# Nanobody variants against a DUF1797 family protein

Target, a DUF1797 family protein from Bacillaceae: MEFAKIRHLAEELKEVPYIGSDVTHVFKLEDRKLLSLKYSRDLKLFQVTRIEGQIVTDYTQAEQAAAEIQYVLESYSEK

Starting nanobody, numbered sequentially along its chain: EVQLVESGGGVVQPGGSLRLSCAASGFSLSIYSAYWYRQAAGIERELIASIKLSGRIYYVDSVKGRFTISRDNSENTMYLQMNSLRAEDTGLYYCAAERTIRGPLVQAIVKYWGQGTLVTVSS

Modelled complex:
């Protein structure tokens, strides 16, 4: 998946207008769920979760979150 | 404007019954899975019942046989019938609606939450 698409999905999360809603994007390869991305409006952080191991990393910028997501997806698809 | 609004909470004696309602507005509940959670003081929110879009129903063991989840799509409302209430059922009850929008490489999980309705079972 291209970086620009991933960044766009991340930036859209900041603009969800509904109070009391959560939107989570789950990134998959061959039907295997690898990562999730959400935005915490309280913390003003993007949260990227590596689903295997449940490792959460916080980012202040959409570009940083998108870069990790792209890196992980490409690592699995290049093998 | 998207909202979920719970109602029907209150104070009840052990062994009593309550029916919680959760009215959806701004979206159609018919294309969402429906959930009830509860949160006792000092504890993380617990899923207690769900009805999937497929019709599959789940209850946590502590409420099975006592609570019934349902929905009425014509009224855009989900319900939780609570019978044989116990002191340990005291807590803040939340409804939620969730929809998964699937794509080949990415899916979006959209979840709406209500504000909660308080249930107190006095011993």
């Amino acid at each position: 998946m291209e970086f620009a698409k991933i960044r766009h999905l991340a930036e859209e999360l900041k603009e969800v207008p509904y109070i009391g809603s959560d939107v989570t994007h789950v990134f998959k390869l061959e039907d295997r769920k690898l990562l999730s991305l959400k935005y915490s409006r309280d913390l003003k952080l993007f949260q990227v979760t590596r689903i295997e191991g449940q490792i959460v990393t916080d980012y202040t910028q959409a570009e940083q979150a998108a870069a990790e997501i792209q890196y992980v997806l490409e690592s699995y698809s290049e093998k | 404007e998207v909202q979920l609004v719970e109602s029907g909470g209150g104070v009840v004696q052990p062994g009593g019954s309550l029916r919680l309602s959760c009215a959806a507005s701004g979206f159609s509940l018919s294309i969402y899975s429906a959930y009830w959670y509860r949160q006792a003081a000092g504890i993380e929110r617990e899923l207690i019942a769900s009805i999937k879009l497929s019709g599959r129903i789940y209850y946590v063991d502590s409420v099975k046989g006592r609570f019934t989840i349902s929905r009425d799509n014509s009224e855009n409302t989900m319900y939780l019938q609570m019978n044989s209430l116990r002191a340990e059922d005291t807590g803040l009850y939340y409804c939620a609606a969730e929809r998964t929008i699937r794509g080949p490489l990415v899916q979006a999980i959209v979840k709406y939450w209500g504000q909660g309705t308080l249930v107190t079972v006095s011993s």

All structures and binding effects here are computed predictions that only experiments could confirm.

## CDR3 along the target's strand

What happens with Leu105→Asp in the binder's CDR3 loop, where leucine touches target Met1 and shares a backbone hydrogen bond with target Lys28?

Result: The variant is a better predicted binder than the start and becomes the current lead. Aspartate makes the same contacts, so they do not explain the gain.

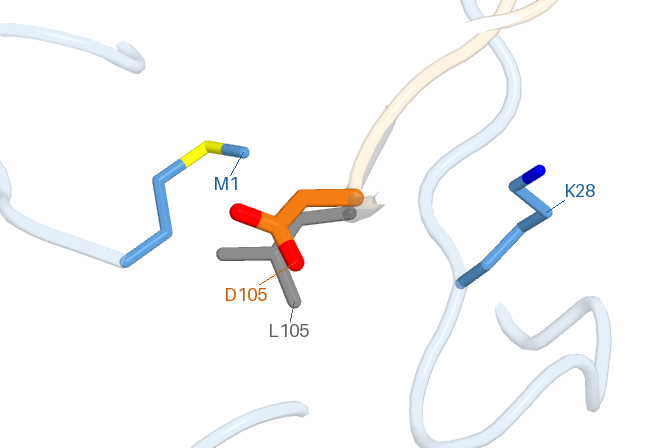
Leu105→Asp beside target Met1 and Lys28, with the old side chain gray, the new one orange and target residues blue. Dashes in these pictures mark polar contacts in a single prediction; the text counts only contacts that most of the models share.

Binder Lys111 pairs its backbone with that of target Asp22. How does Lys111→Pro fare?

Result: This is a far poorer predicted binder than the current lead, and it cannot be placed reliably on the target. Proline lacks an amide hydrogen and restricts the backbone, so it probably disrupts the strand pairing.

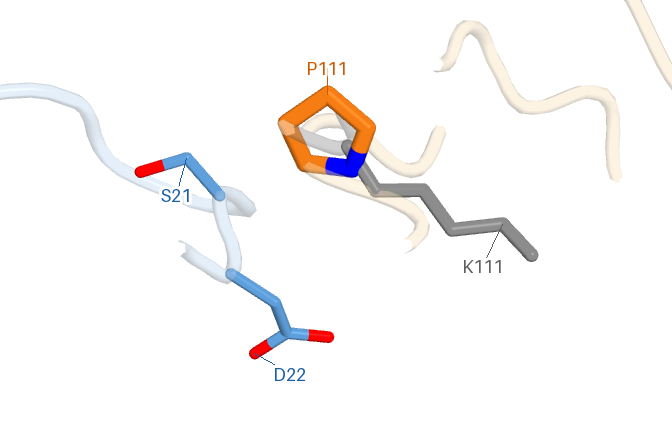
Lys111→Pro, laid onto the earlier design's pose, near target Ser21 and Asp22.

Binder Val106 nestles among target Met1, Leu9, His25 and Phe27. What does Val106→Phe do?

Result: It makes a much poorer predicted binder, with no dependable bound structure. The largely nonpolar hollow that accommodates valine is probably too small for an aromatic ring.

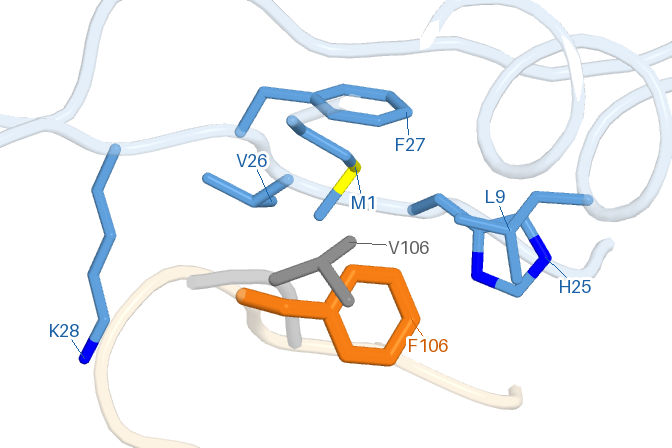
Val106→Phe among target Met1, Leu9, His25, Val26, Phe27 and Lys28.

How does Asp105→Trp compare with the current lead, whose aspartate touches target Met1 and bonds to the backbone of target Lys28?

Result: Predicted binding is about the same, so Asp105 stays. Tryptophan keeps those contacts and reaches target Leu9 and Phe27, while binder Val106 loses touch with Met1. The gain and the loss may offset each other.

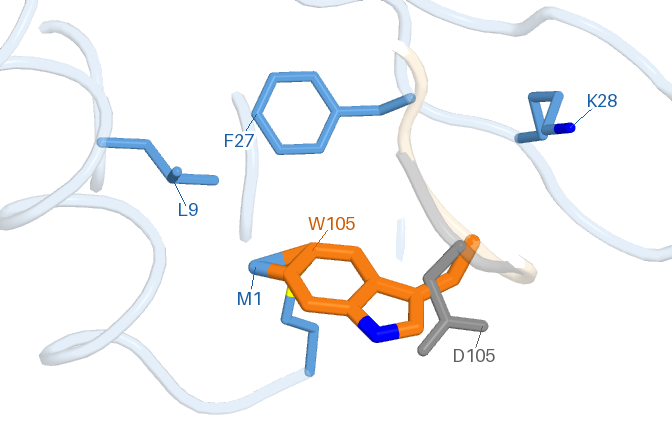
Asp105→Trp with target Met1, Leu9, Phe27 and Lys28.

## The middle of the paired strand

Binder Ile109 shares a backbone hydrogen bond with target Thr24 and leans against target Val26. What follows from Ile109→Leu?

Result: Leucine gives a poorer predicted binder. The backbone bond survives, but the Val26 contact disappears. Isoleucine branches at its beta carbon, next to the backbone, which favors an extended strand; leucine may support that shape less well.

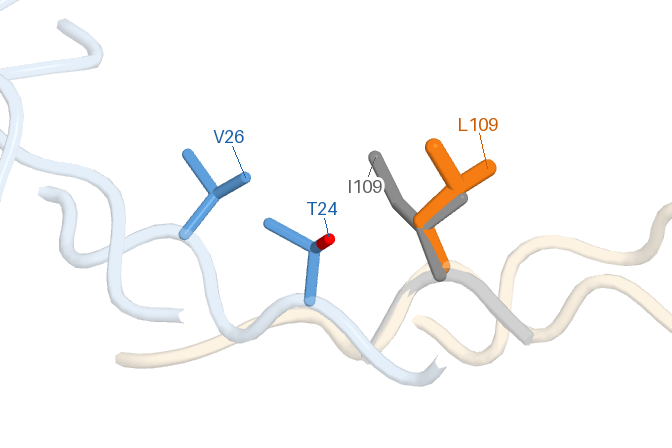
Ile109→Leu opposite target Thr24 and Val26.

Next door, binder Val110 rests against target Val23. What is the effect of Val110→Tyr?

Result: The variant is a poorer predicted binder than the current lead. Tyrosine still touches Val23, so the contacts offer no clear cause. Compact, beta-branched valine may simply suit the strand better.

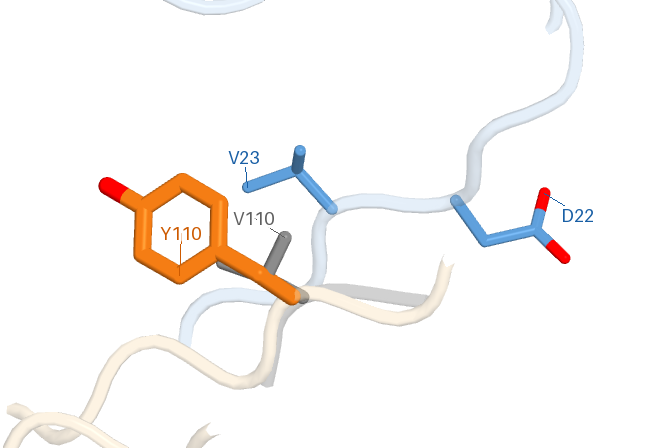
Val110→Tyr near target Asp22 and Val23.

What about Ile109→Trp, replacing the isoleucine that pairs with target Thr24 and touches target Val26?

Result: A far poorer predicted binder emerges, and its position on the target is uncertain. The bulky indole ring, on a side chain without beta branching, may be hard to fit while the backbones remain paired.

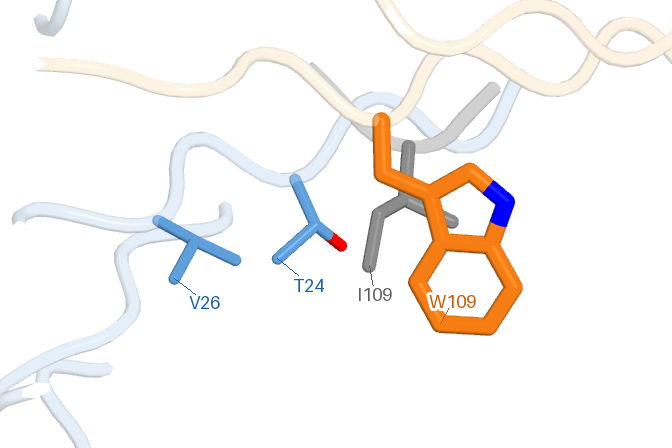
Ile109→Trp with target Thr24 and Val26.

## Around target Lys28

Binder Gln107 lies against target Val26, and their backbones are hydrogen bonded. How does Gln107→Asp perform?

Result: This change yields a better predicted binder and joins Asp105 in the current lead. Aspartate keeps the backbone bond but trades the packing against Val26 for contact with target Lys28, including a salt bridge. A short polar side chain seems well placed to engage that lysine.

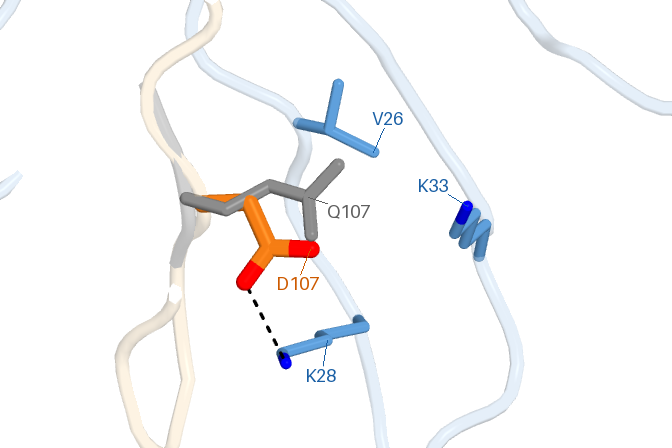
Gln107→Asp near target Val26, Lys28 and Lys33.

The backbone of binder Gly103 forms a hydrogen bond to target Lys28. What does adding a side chain through Gly103→Gln do?

Result: The variant is a comparable predicted binder, and glycine is retained. The bond to Lys28 persists, presumably because it needs no particular side chain.

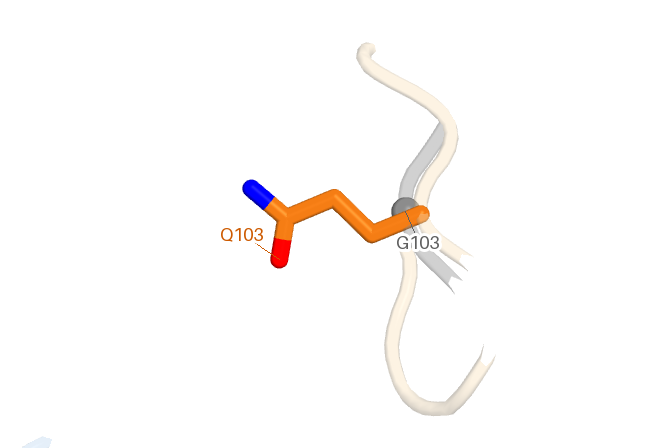
Gly103→Gln, with no target residue close enough to be drawn.

## Facing target Thr24 and His25

Binder Ala108 only grazes target Thr24 and His25. What comes of Ala108→Thr?

Result: Threonine makes a better predicted binder and is carried forward with Asp105 and Asp107. It both rests against His25 and hydrogen bonds to it, while binder framework residue Trp113 gains a backbone hydrogen bond to target Tyr18. Threonine probably helps by combining a hydroxyl, a methyl group and a strand-favoring shape.

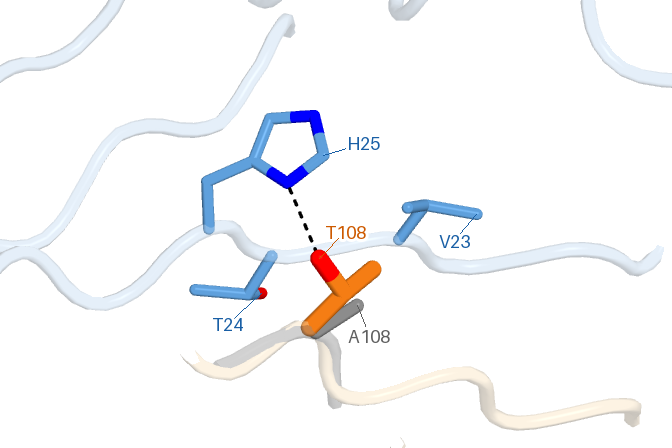
Ala108→Thr beside target Val23, Thr24 and His25.

With binder Thr108 now nestled against target His25 and hydrogen bonded to it, how does Thr108→Asn compare?

Result: It is a poorer predicted binder than the current lead. Asparagine still hydrogen bonds to His25 but loses the close packing, and the bond from binder Trp113 to target Tyr18 goes too. A hydrogen bond to His25 alone appears insufficient.

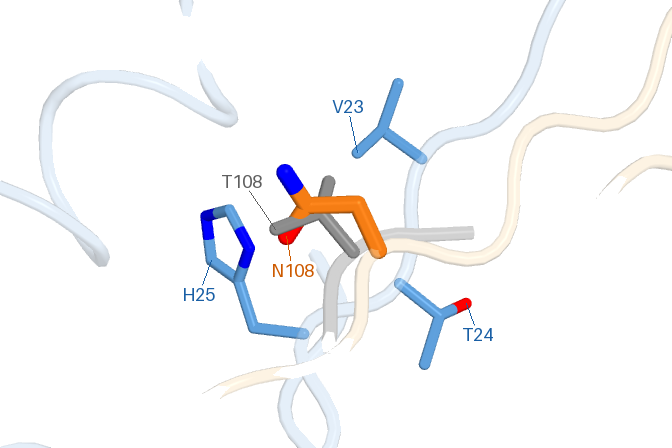
Thr108→Asn with target Val23, Thr24 and His25.

What if Thr108→Glu replaces that same threonine, with its packing and hydrogen bond at target His25?

Result: The change produces a poorer predicted binder, so Thr108 stays. Glutamate touches target Val23 and His25 without forming the hydrogen bond. Together with the asparagine variant, this suggests that the site favors packing and hydrogen bonding in combination.

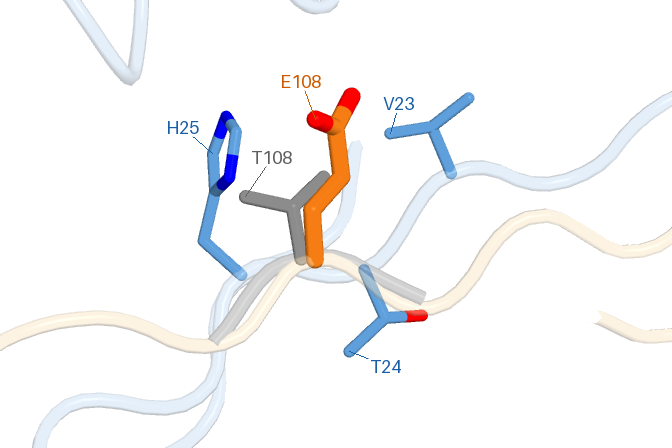
Thr108→Glu near target Val23, Thr24 and His25.

In the current lead, Ile109 retains its backbone bond to target Thr24 but no longer sits closely against target Val26. How does Ile109→Ser fare?

Result: Serine leaves the design a poorer predicted binder. The Thr24 bond holds, but binder Trp113 loses its bond to target Tyr18. Serine, leucine and tryptophan all lack beta branching, so strand shape may explain the preference for isoleucine better than contact with Val26 does.

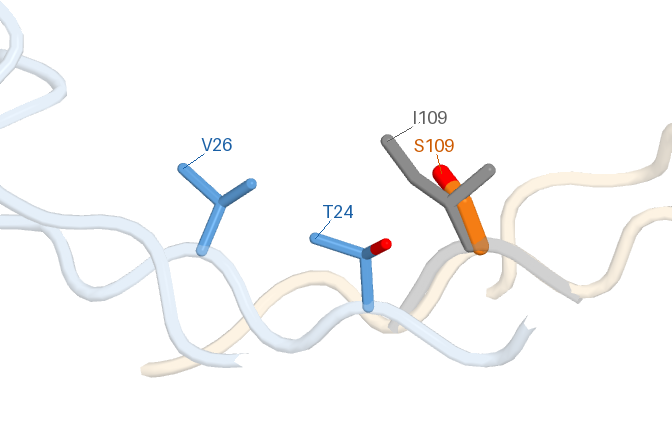
Ile109→Ser opposite target Thr24 and Val26.

## Near the target's charged residues

What does Gly103→Tyr do at the binder position whose backbone bonds to target Lys28?

Result: It gives neither a better nor a poorer predicted binder, and Gly103 stays. Tyrosine preserves the bond and adds no contact. As with glutamine, the side chain probably lies clear of the target.

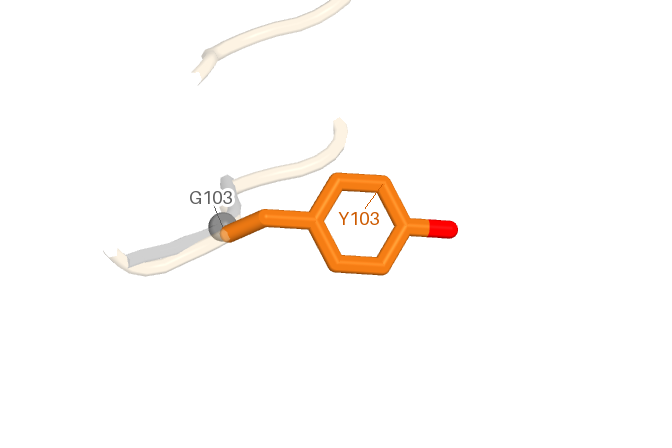
Gly103→Tyr, with no target residue near enough to appear.

Binder Lys111 meets target Asp22 through a hydrogen bond between their backbones. What is the effect of Lys111→Arg?

Result: The two are similar predicted binders, and the current lead keeps lysine. Arginine maintains the bond and the positive charge. Unlike proline, it also retains the amide hydrogen, which likely keeps the strands paired.

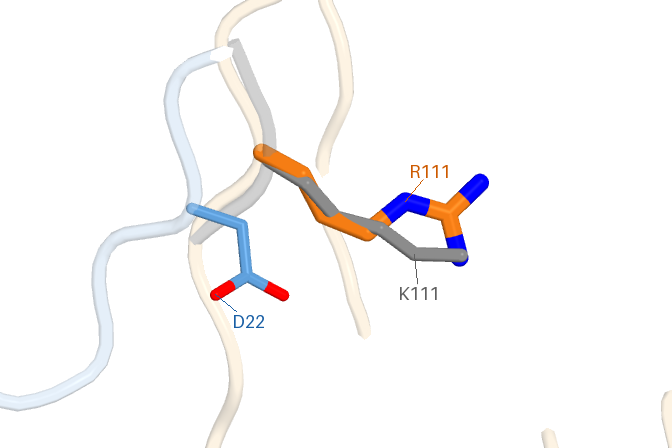
Lys111→Arg beside target Asp22.

Binder Asp107 pairs with the backbone of target Val26 and lies against target Lys28, forming a salt bridge. What happens with Asp107→Asn?

Result: The variant is about as good a predicted binder, and Asp107 is kept. Asparagine preserves the backbone bond and the packing, with a hydrogen bond to Lys28 replacing the salt bridge. Since the longer glutamine does less well, length and polarity seem to matter more than charge.

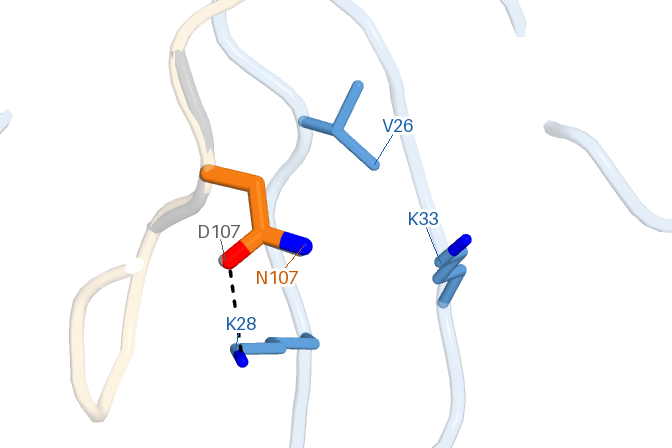
Asp107→Asn near target Val26, Lys28 and Lys33.

Binder Asp105 touches target Met1 and shares a backbone bond with target Lys28. What does reversing its charge through Asp105→Arg do?

Result: Predicted binding is essentially unchanged, and the current lead stands. Arginine makes the same contacts. With aspartate, tryptophan and arginine performing alike, negative charge is unlikely to explain the advantage over leucine, which remains unaccounted for.

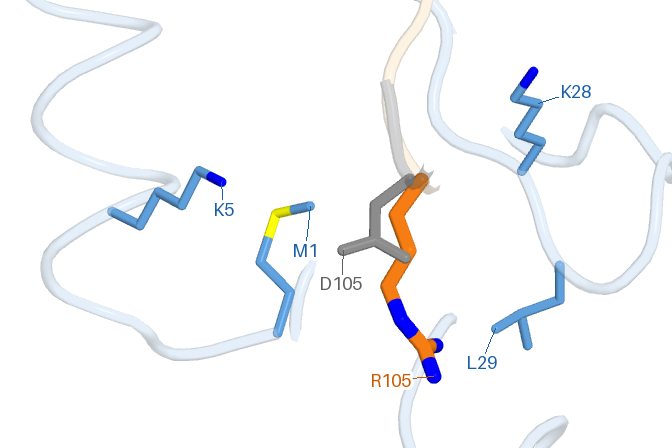
Asp105→Arg with target Met1, Lys5, Lys28 and Leu29.

## The whole interface

The best design carries Leu105→Asp, Gln107→Asp and Ala108→Thr. It is a far better predicted binder than the start, with moderate confidence in its modelled interface.

Its sequence: EVQLVESGGGVVQPGGSLRLSCAASGFSLSIYSAYWYRQAAGIERELIASIKLSGRIYYVDSVKGRFTISRDNSENTMYLQMNSLRAEDTGLYYCAAERTIRGPDVDTIVKYWGQGTLVTVSS

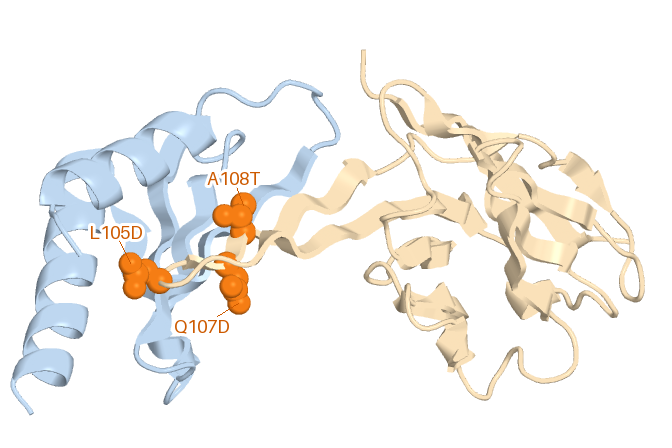
The final complex, with the target pale blue, the binder pale orange and side chains that differ from the start as orange spheres.

The predictions favor a binder that lays CDR3 alongside the target's strand. Binder positions 105, 107, 109 and 111, followed by framework Trp113, pair their backbones with target Lys28, Val26, Thr24, Asp22 and Gly20, respectively. Binder Val2 and Tyr112 add contact at target Tyr18.

The favored side chains are compact: valine at 106 for the hollow by target Leu9 and Phe27, aspartate or asparagine at 107 for target Lys28, threonine at 108 for target His25, and beta-branched isoleucine and valine at 109 and 110. Binder positions 103 and 105 accept varied side chains, although leucine does less well at 105, and 111 takes lysine or arginine.

The predictions argue against proline at 111, large aromatic rings at 106, 109 or 110, leucine or serine at 109, and any change at 108 that gives up either the packing or the hydrogen bond with target His25.